# Substitutions in a minibinder against a bacterial GNAT acetyltransferase

The target is a bacterial protein of the acetyltransferase (GNAT) family.

Target sequence: MKIDEVTFEIDSGLDVADVLALYRSAGWWEEGDDESAIPDILAGSWAVCAVRSQGRLIGIGRVLSDGRSDAYIQDIVVLSEFRGQGLGAQLVCFLRDHCVRQGLRWIGLVAEPGTQDFYERLGFRPLVGFIPMRLKQEH

Starting binder: RRNRAYDDDDEDENEDLLDAMIAADRAAPEAALAFRASDVKLVIRNIPLGGGRYILHLAVHLRDADGDEEVPEFEFPWRR

Folding the sequences together gives this model.
């Protein structure tokens, strides 16, 4: 599926239902998850980039930051029918550049396995000696 | 959340299109800095030329802090 016209912009007024549809398309929404979390996720993000085609929200990406120091890019998602066209790459670039223009000096992300070369082409480098860690979930 | 990296489905992505998108990446930041833009909206169009050839057309909508606007445009050819 080829893009016809696609727009990228920072958007503070995203429709909750549209965002939920994107999260579901990525497999990030499980049975029993609280839909009221979406407004909180959007409100807690320092910046959210909306990707649209013909008025339809087809992708988002967000940045966690205090607006003064570190910025963390995460939750990059594009609807499956629009993937394979570089939209994810452009979304990362758009958010990176937004962070730079706003004066944030440390801009990071956690890359999935196999994507190192891709992010290096976009100006990211591995943090040598650092280990990403996640709390183990126990009951 | 889960996916902080580029989508795994990108293995099927057209490399020439991806290269054009990456080339467009430098045009938008340079234009925004030269204009001193405080707000940027990026519009990308994929224009078919026939024979498996395309133009990736980039319109960079720039607004500075005073509300002045510019829309520089760039073109990046690619092919299937």
């Amino acid at each position: 599926m080829k893009i016809d016209e696609v727009t990228f912009e920072i958007d503070s007024g995203l429709d909750v239902a549209d965002v939920l549809a994107l999260y579901r398309s990525a497999g990030w929404w499980e049975e029993g998850d609280d839909e009221s979390a979406i407004p909180d996720i959007l409100a807690g993000s320092w910046a959210v980039c909306a990707v649209r085609s013909q008025g339809r929200l087809i992708g988002i990406g967000r940045v966690l930051s205090d607006g003064r120091s570190d910025a963390y890019i995460q939750d990059i998602v594009v609807l499956s029918e629009f993937r394979g066209q570089g939209l994810g790459a452009q979304l990362v670039c758009f958010l990176r550049d937004h962070c730079v223009r706003q004066g944030l000096r440390w801009i990071g992300l956690v890359a999935e396995p196999g994507t190192q070369d891709f992010y290096e082409r976009l100006g990211f480098r591995p943090l040598v000696g650092f280990i990403p860690m996640r709390l183990k979930q126990e009951h | 959340r889960r996916n902080r990296a580029y989508d795994d489905d990108d293995e099927d992505e057209n490399e020439d299109l991806l290269d054009a998108m990456i080339a467009a990446d430098r045009a938008a930041p340079e234009a925004a800095l030269a204009f001193r833009a405080s707000d940027v909206k990026l519009v990308i169009r994929n224009i078919p030329l026939g024979g498996g050839r395309y133009i990736l057309h980039l319109a960079v909508h720039l607004r500075d802090a005073d509300g002045d606007e510019e829309v520089p445009e760039f073109e990046f050819p690619w092919r299937r």

All structures and binding effects here are computed predictions, and none was measured.

## Trial 1: R45L

Arg45, in the binder's first strand, lies against target Glu5 and forms a salt bridge with it. If R45L went into the binder, would the modelled complex be more or less stable?

Result: Far less stable. No reliable binding arrangement emerges. Leucine cannot pair with a carboxylate, which probably contributes.

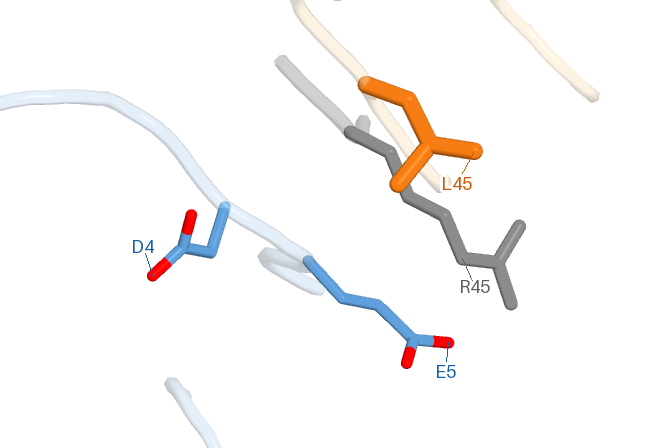
R45L near target Asp4 and Glu5, with the old side chain gray, the new one orange and target residues blue. Only one of the repeated predictions is pictured each time, with dashes for its possible hydrogen bonds; the description keeps to bonds found in a majority of the models.

## Trial 2: R45D

R45D reverses the charge facing target Glu5. For predicted binding, is it an upgrade or a downgrade?

Result: A large downgrade. Again the binder cannot be placed with confidence. Aspartate may repel Glu5, but neutral leucine also fares badly, so losing arginine's charge and reach is the likelier common cause.

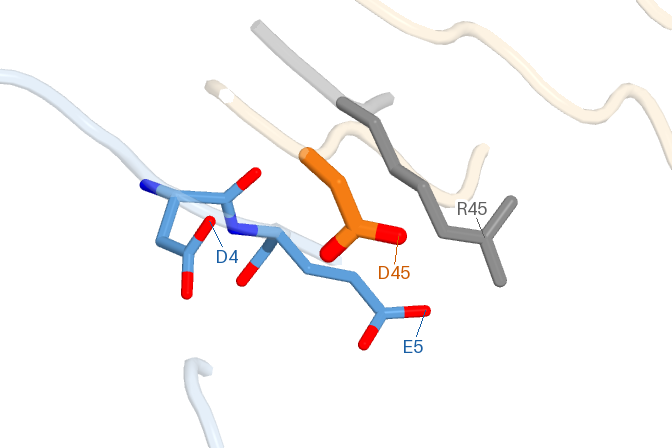
R45D overlaid on the earlier pose, near target Asp4 and Glu5.

## Trial 3: V40I

Val40, in the same binder strand, rests against Phe94 and Arg101 of a target helix. Would V40I make predicted binding worse or better?

Result: Much worse. The binder's placement becomes uncertain. Isoleucine adds only one carbon, which suggests there is little spare room here.

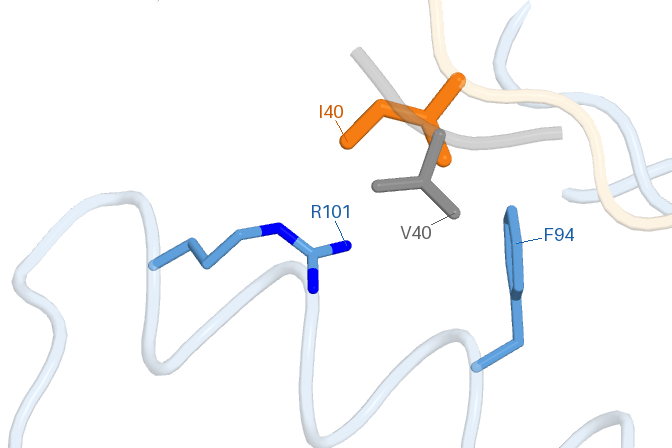
V40I beside target Phe94 and Arg101.

## Trial 4: L17N

Leu17, in the binder's first helix, leans on Gln85 in a target loop. Which direction does predicted binding move with L17N?

Result: Sharply downward. Asn17 only grazes target Gly84, and binder Arg2 loses contact with target Trp28. A shorter, polar side chain probably covers this loop less well.

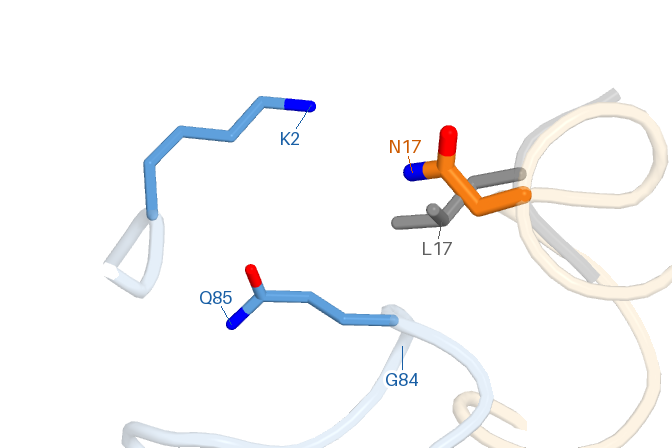
L17N with target Lys2, Gly84 and Gln85.

## Trial 5: W78Q

Trp78, in the binder's fourth strand, has no lasting contact with the target. Would W78Q help or hurt the modelled interaction?

Result: It hurts badly, leaving no dependable model of the complex. Interface contacts do not explain this; the large ring may support the binder's own fold.

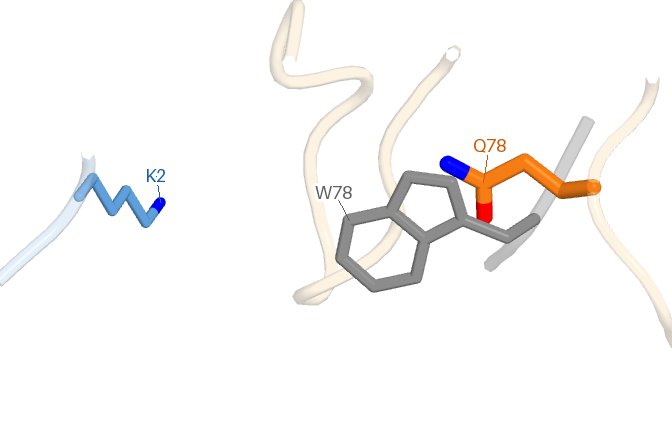
W78Q with target Lys2.

## Trial 6: M21N

Binder Met21, in the first helix, covers target Gly86, and its backbone hydrogen-bonds to target Gln90. Would M21N be expected to hurt the binder's grip?

Result: Yes, severely. No trustworthy pose is found. Glycine leaves backbone exposed, and long, flexible methionine probably fills the space over it as asparagine cannot.

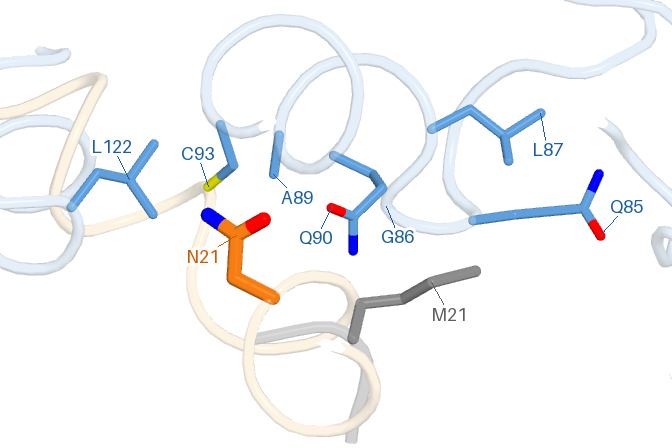
M21N overlaid on the earlier pose, with target residues including Gly86 and Gln90.

## Trial 7: N3R

Asn3, in the binder's opening loop, brushes target Asp75 and Glu112. With N3R, would the modelled complex be more or less stable?

Result: More stable, and this variant becomes the incumbent. Arg3 only brushes Asp75, while binder Asp19 loses its salt bridge to target Arg121. The contacts do not account for the gain.

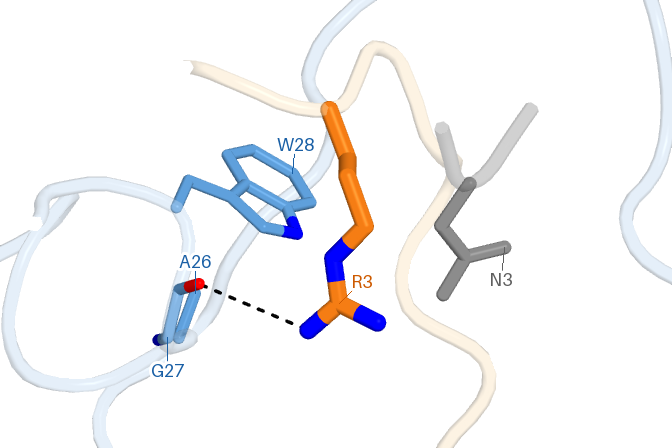
N3R with the old binder overlaid on the new pose, near target Ala26, Gly27 and Trp28.

## Trial 8: Y6F

In the incumbent, loop residue Tyr6 sits against target Tyr119. Is Y6F a predicted upgrade or downgrade?

Result: Neither; a sideways move, and the incumbent stays. Phe6 settles against target Gly88 and Phe118. The hydroxyl seems dispensable when the ring remains.

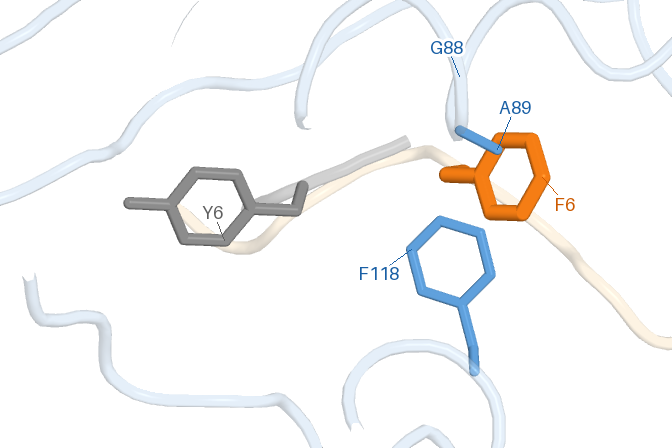
Y6F with the old binder overlaid on the new pose, near target Gly88, Ala89 and Phe118.

## Trial 9: A37G

Ala37, in a binder loop, lightly touches target Arg101. Would A37G make computed binding worse or better?

Result: Far worse. Gly37 keeps no stable contact and the binder shifts, although its Asp19 regains the bridge to target Arg121 and its Ile22 meets target Arg121 and Leu122. Glycine may loosen the loop leading into the first strand.

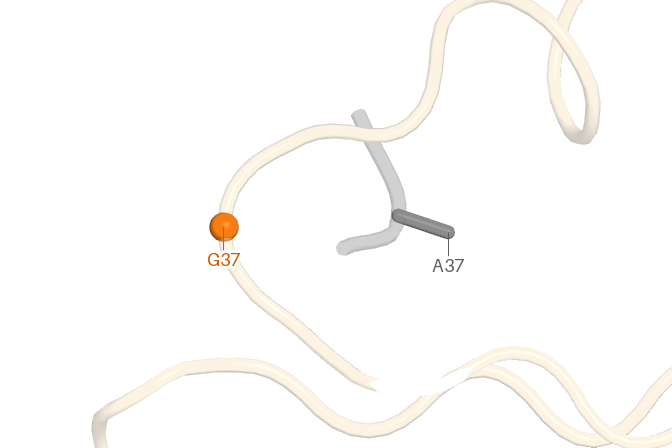
A37G with the old binder overlaid on the new pose, and no target residue close enough to draw.

## Trial 10: R3Q

The incumbent's Arg3 just reaches target Asp75. Which way does predicted binding move with R3Q?

Result: Downward. Gln3 skims target Gln74 and Asp75, and the bridge from binder Asp19 to target Arg121 returns. Both amides, asparagine and glutamine, trail arginine here, but such faint contacts do not show why.

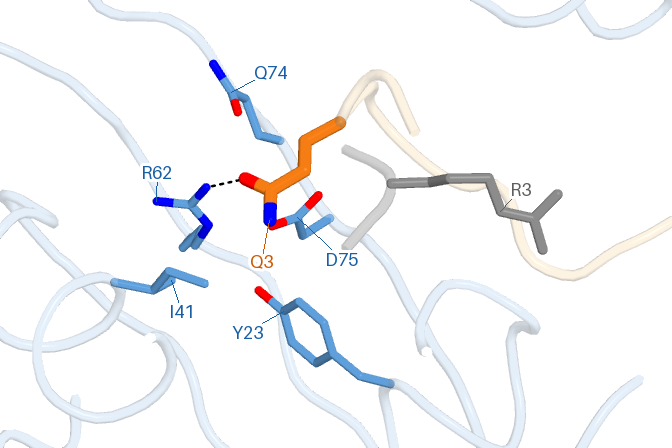
R3Q with the old binder overlaid on the new pose, among target residues including Gln74 and Asp75.

## Trial 11: K41N

Lys41, in the binder's first strand, lies across Thr7 and Glu9 of a target strand. Would K41N help or hurt the predicted interaction?

Result: It hurts greatly, and the binder has no convincing placement. Asparagine is shorter, uncharged and less suited to strands, any of which could disturb the pairing.

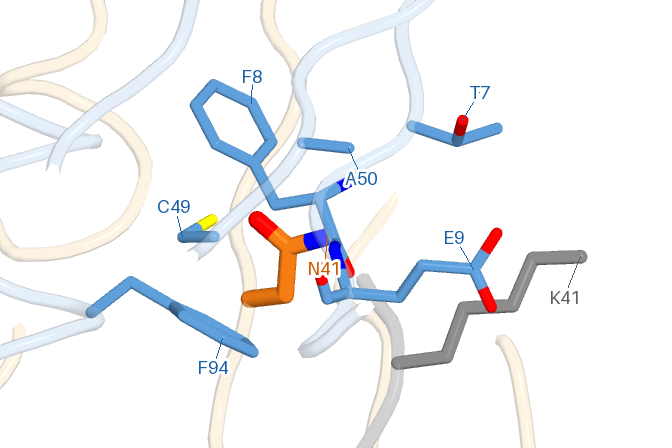
K41N overlaid on the earlier pose, with target residues including Thr7, Phe8 and Glu9.

## Trial 12: D25S

Asp25, in the binder's first helix, touches target Cys93 and forms a salt bridge with target Arg96, but also sits near the like-charged target Asp97. Would D25S hurt the modelled grip?

Result: No, it improves it, and the new incumbent carries N3R+D25S. Ser25 keeps the Cys93 contact. Binder Glu15 and Asp19 gain salt bridges to target Arg121, and binder Ile22 meets target Leu122. Relief from repulsion by Asp97 plausibly outweighs the lost bridge and lets the helix settle.

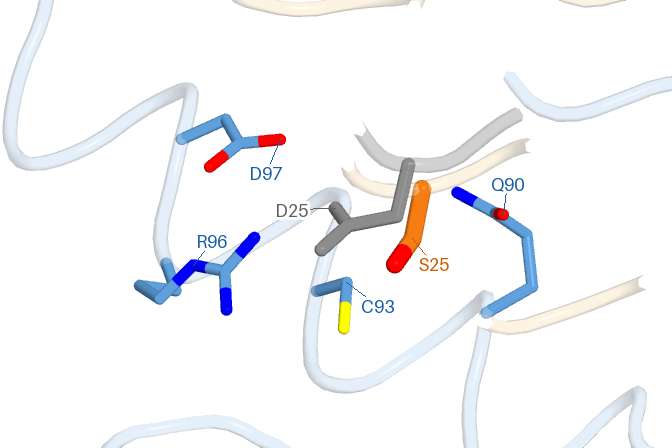
D25S with target Gln90, Cys93, Arg96 and Asp97.

## Trial 13: R3I

Binder Arg3 now grazes target Gln74 and Asp75. With R3I, would the computed complex be more or less stable?

Result: About equally stable, so Arg3 is retained. Ile3 rests on target Val110. Positive charge appears unnecessary here, perhaps because a nonpolar contact can compensate.

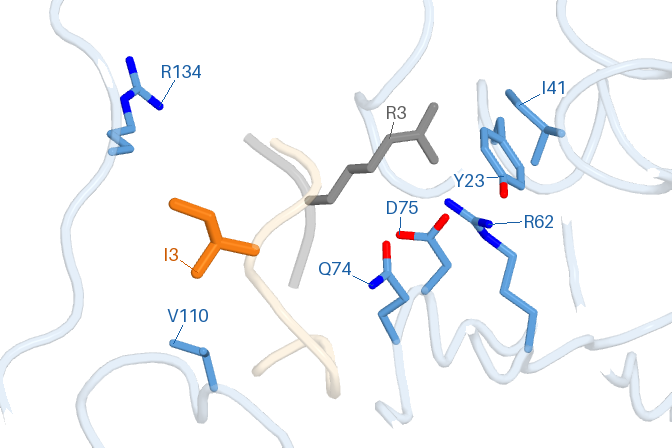
R3I among target residues including Gln74, Asp75 and Val110.

## Trial 14: D19S

Asp19, in the binder's first helix, forms a salt bridge with target Arg121. For predicted binding, is D19S an upgrade or a downgrade?

Result: Neither, and the incumbent stands. Ser19 hydrogen-bonds to Arg121, while binder Tyr54 no longer rests on target Lys2. A neutral polar partner seems to serve Arg121 adequately.

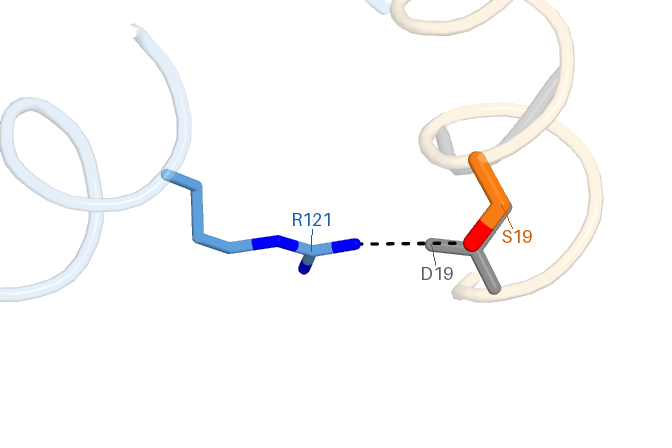
D19S beside target Arg121.

## Trial 15: A5G

Ala5, in the binder's opening loop, contacts target Tyr119. Would A5G make modelled binding worse or better?

Result: Neither better nor worse, so Ala5 stays. The Gly5 backbone hydrogen-bonds to target Glu112. Binder Asn46 gains contact with target Met1 but loses its backbone bond to target Asp4, and binder Tyr54 lets go of target Lys2. Gains and losses may roughly cancel.

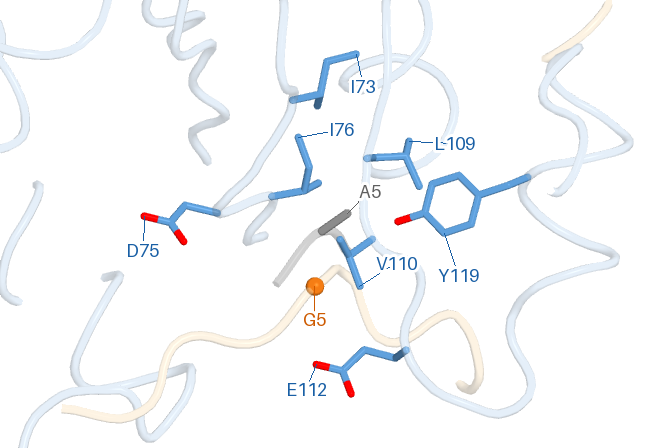
A5G among target residues including Glu112 and Tyr119.

## Trial 16: D9N

Asp9, further along that binder loop, only glances off target Gly84 and Phe118. Which direction does predicted binding move with D9N?

Result: Nowhere; it stays flat, and the incumbent is kept. Asn9 makes no persistent contact. Binder Arg3 gains contact with target Tyr23, while binder Tyr54 and the like-charged Arg80 both part from target Lys2. The charge at this peripheral position seems to matter little.

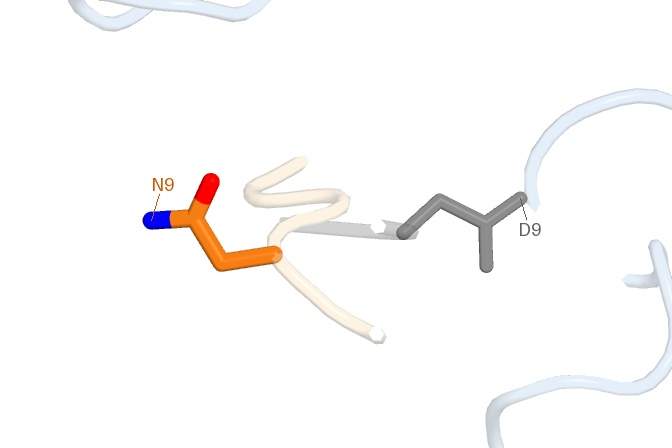
D9N with the old binder overlaid on the new pose, and no target residue close enough to draw.

## The final design

The best design is N3R+D25S. Its predicted binding is far better than the starting binder's, and its interface is modelled with confidence.

Final binder: RRRRAYDDDDEDENEDLLDAMIAASRAAPEAALAFRASDVKLVIRNIPLGGGRYILHLAVHLRDADGDEEVPEFEFPWRR

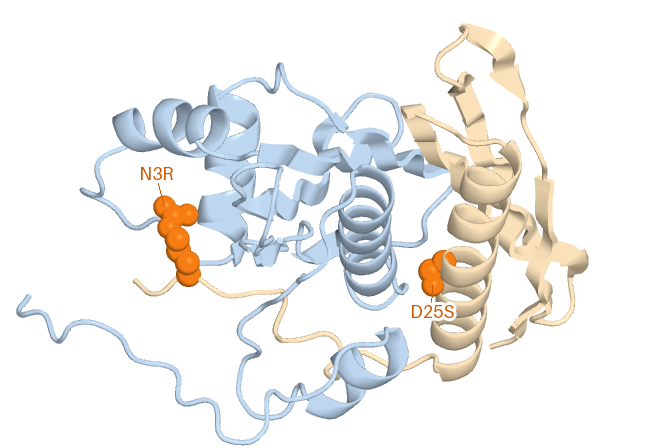
The whole final complex, with the target pale blue, the binder pale orange and the side chains that differ from the start as orange spheres.

## What this target wants from a binder

The predictions favor a strand paired with the target's own: binder Leu42, Ile44 and Asn46 make backbone hydrogen bonds to target Phe8, Val6 and Asp4. Binder Leu42 and Ile44, though not varied, also lay nonpolar side chains against target Phe8 and Gln90. Along this strand the models prefer compact valine at 40, against target Phe94, and long, positive side chains at 41 and 45, facing target Glu9 and Glu5.

On the binder's helix, they favor nonpolar Leu17 and Met21 over the target's Gln85 and Gly86, and a small, neutral serine at 25 near target Asp97. Binder position 19 accepts aspartate or serine opposite target Arg121. The opening loop is more forgiving: arginine or isoleucine suits position 3, either tested aromatic ring suits 6, and the small changes at 5 and 9 make little difference.

The predictions argue against short polar replacements at binder positions 17, 21 and 41, extra bulk at 40, leucine or aspartate at 45, an acid at 25 and an amide at 3. They also favor keeping binder Ala37 and Trp78, which matter despite having little or no contact with the target.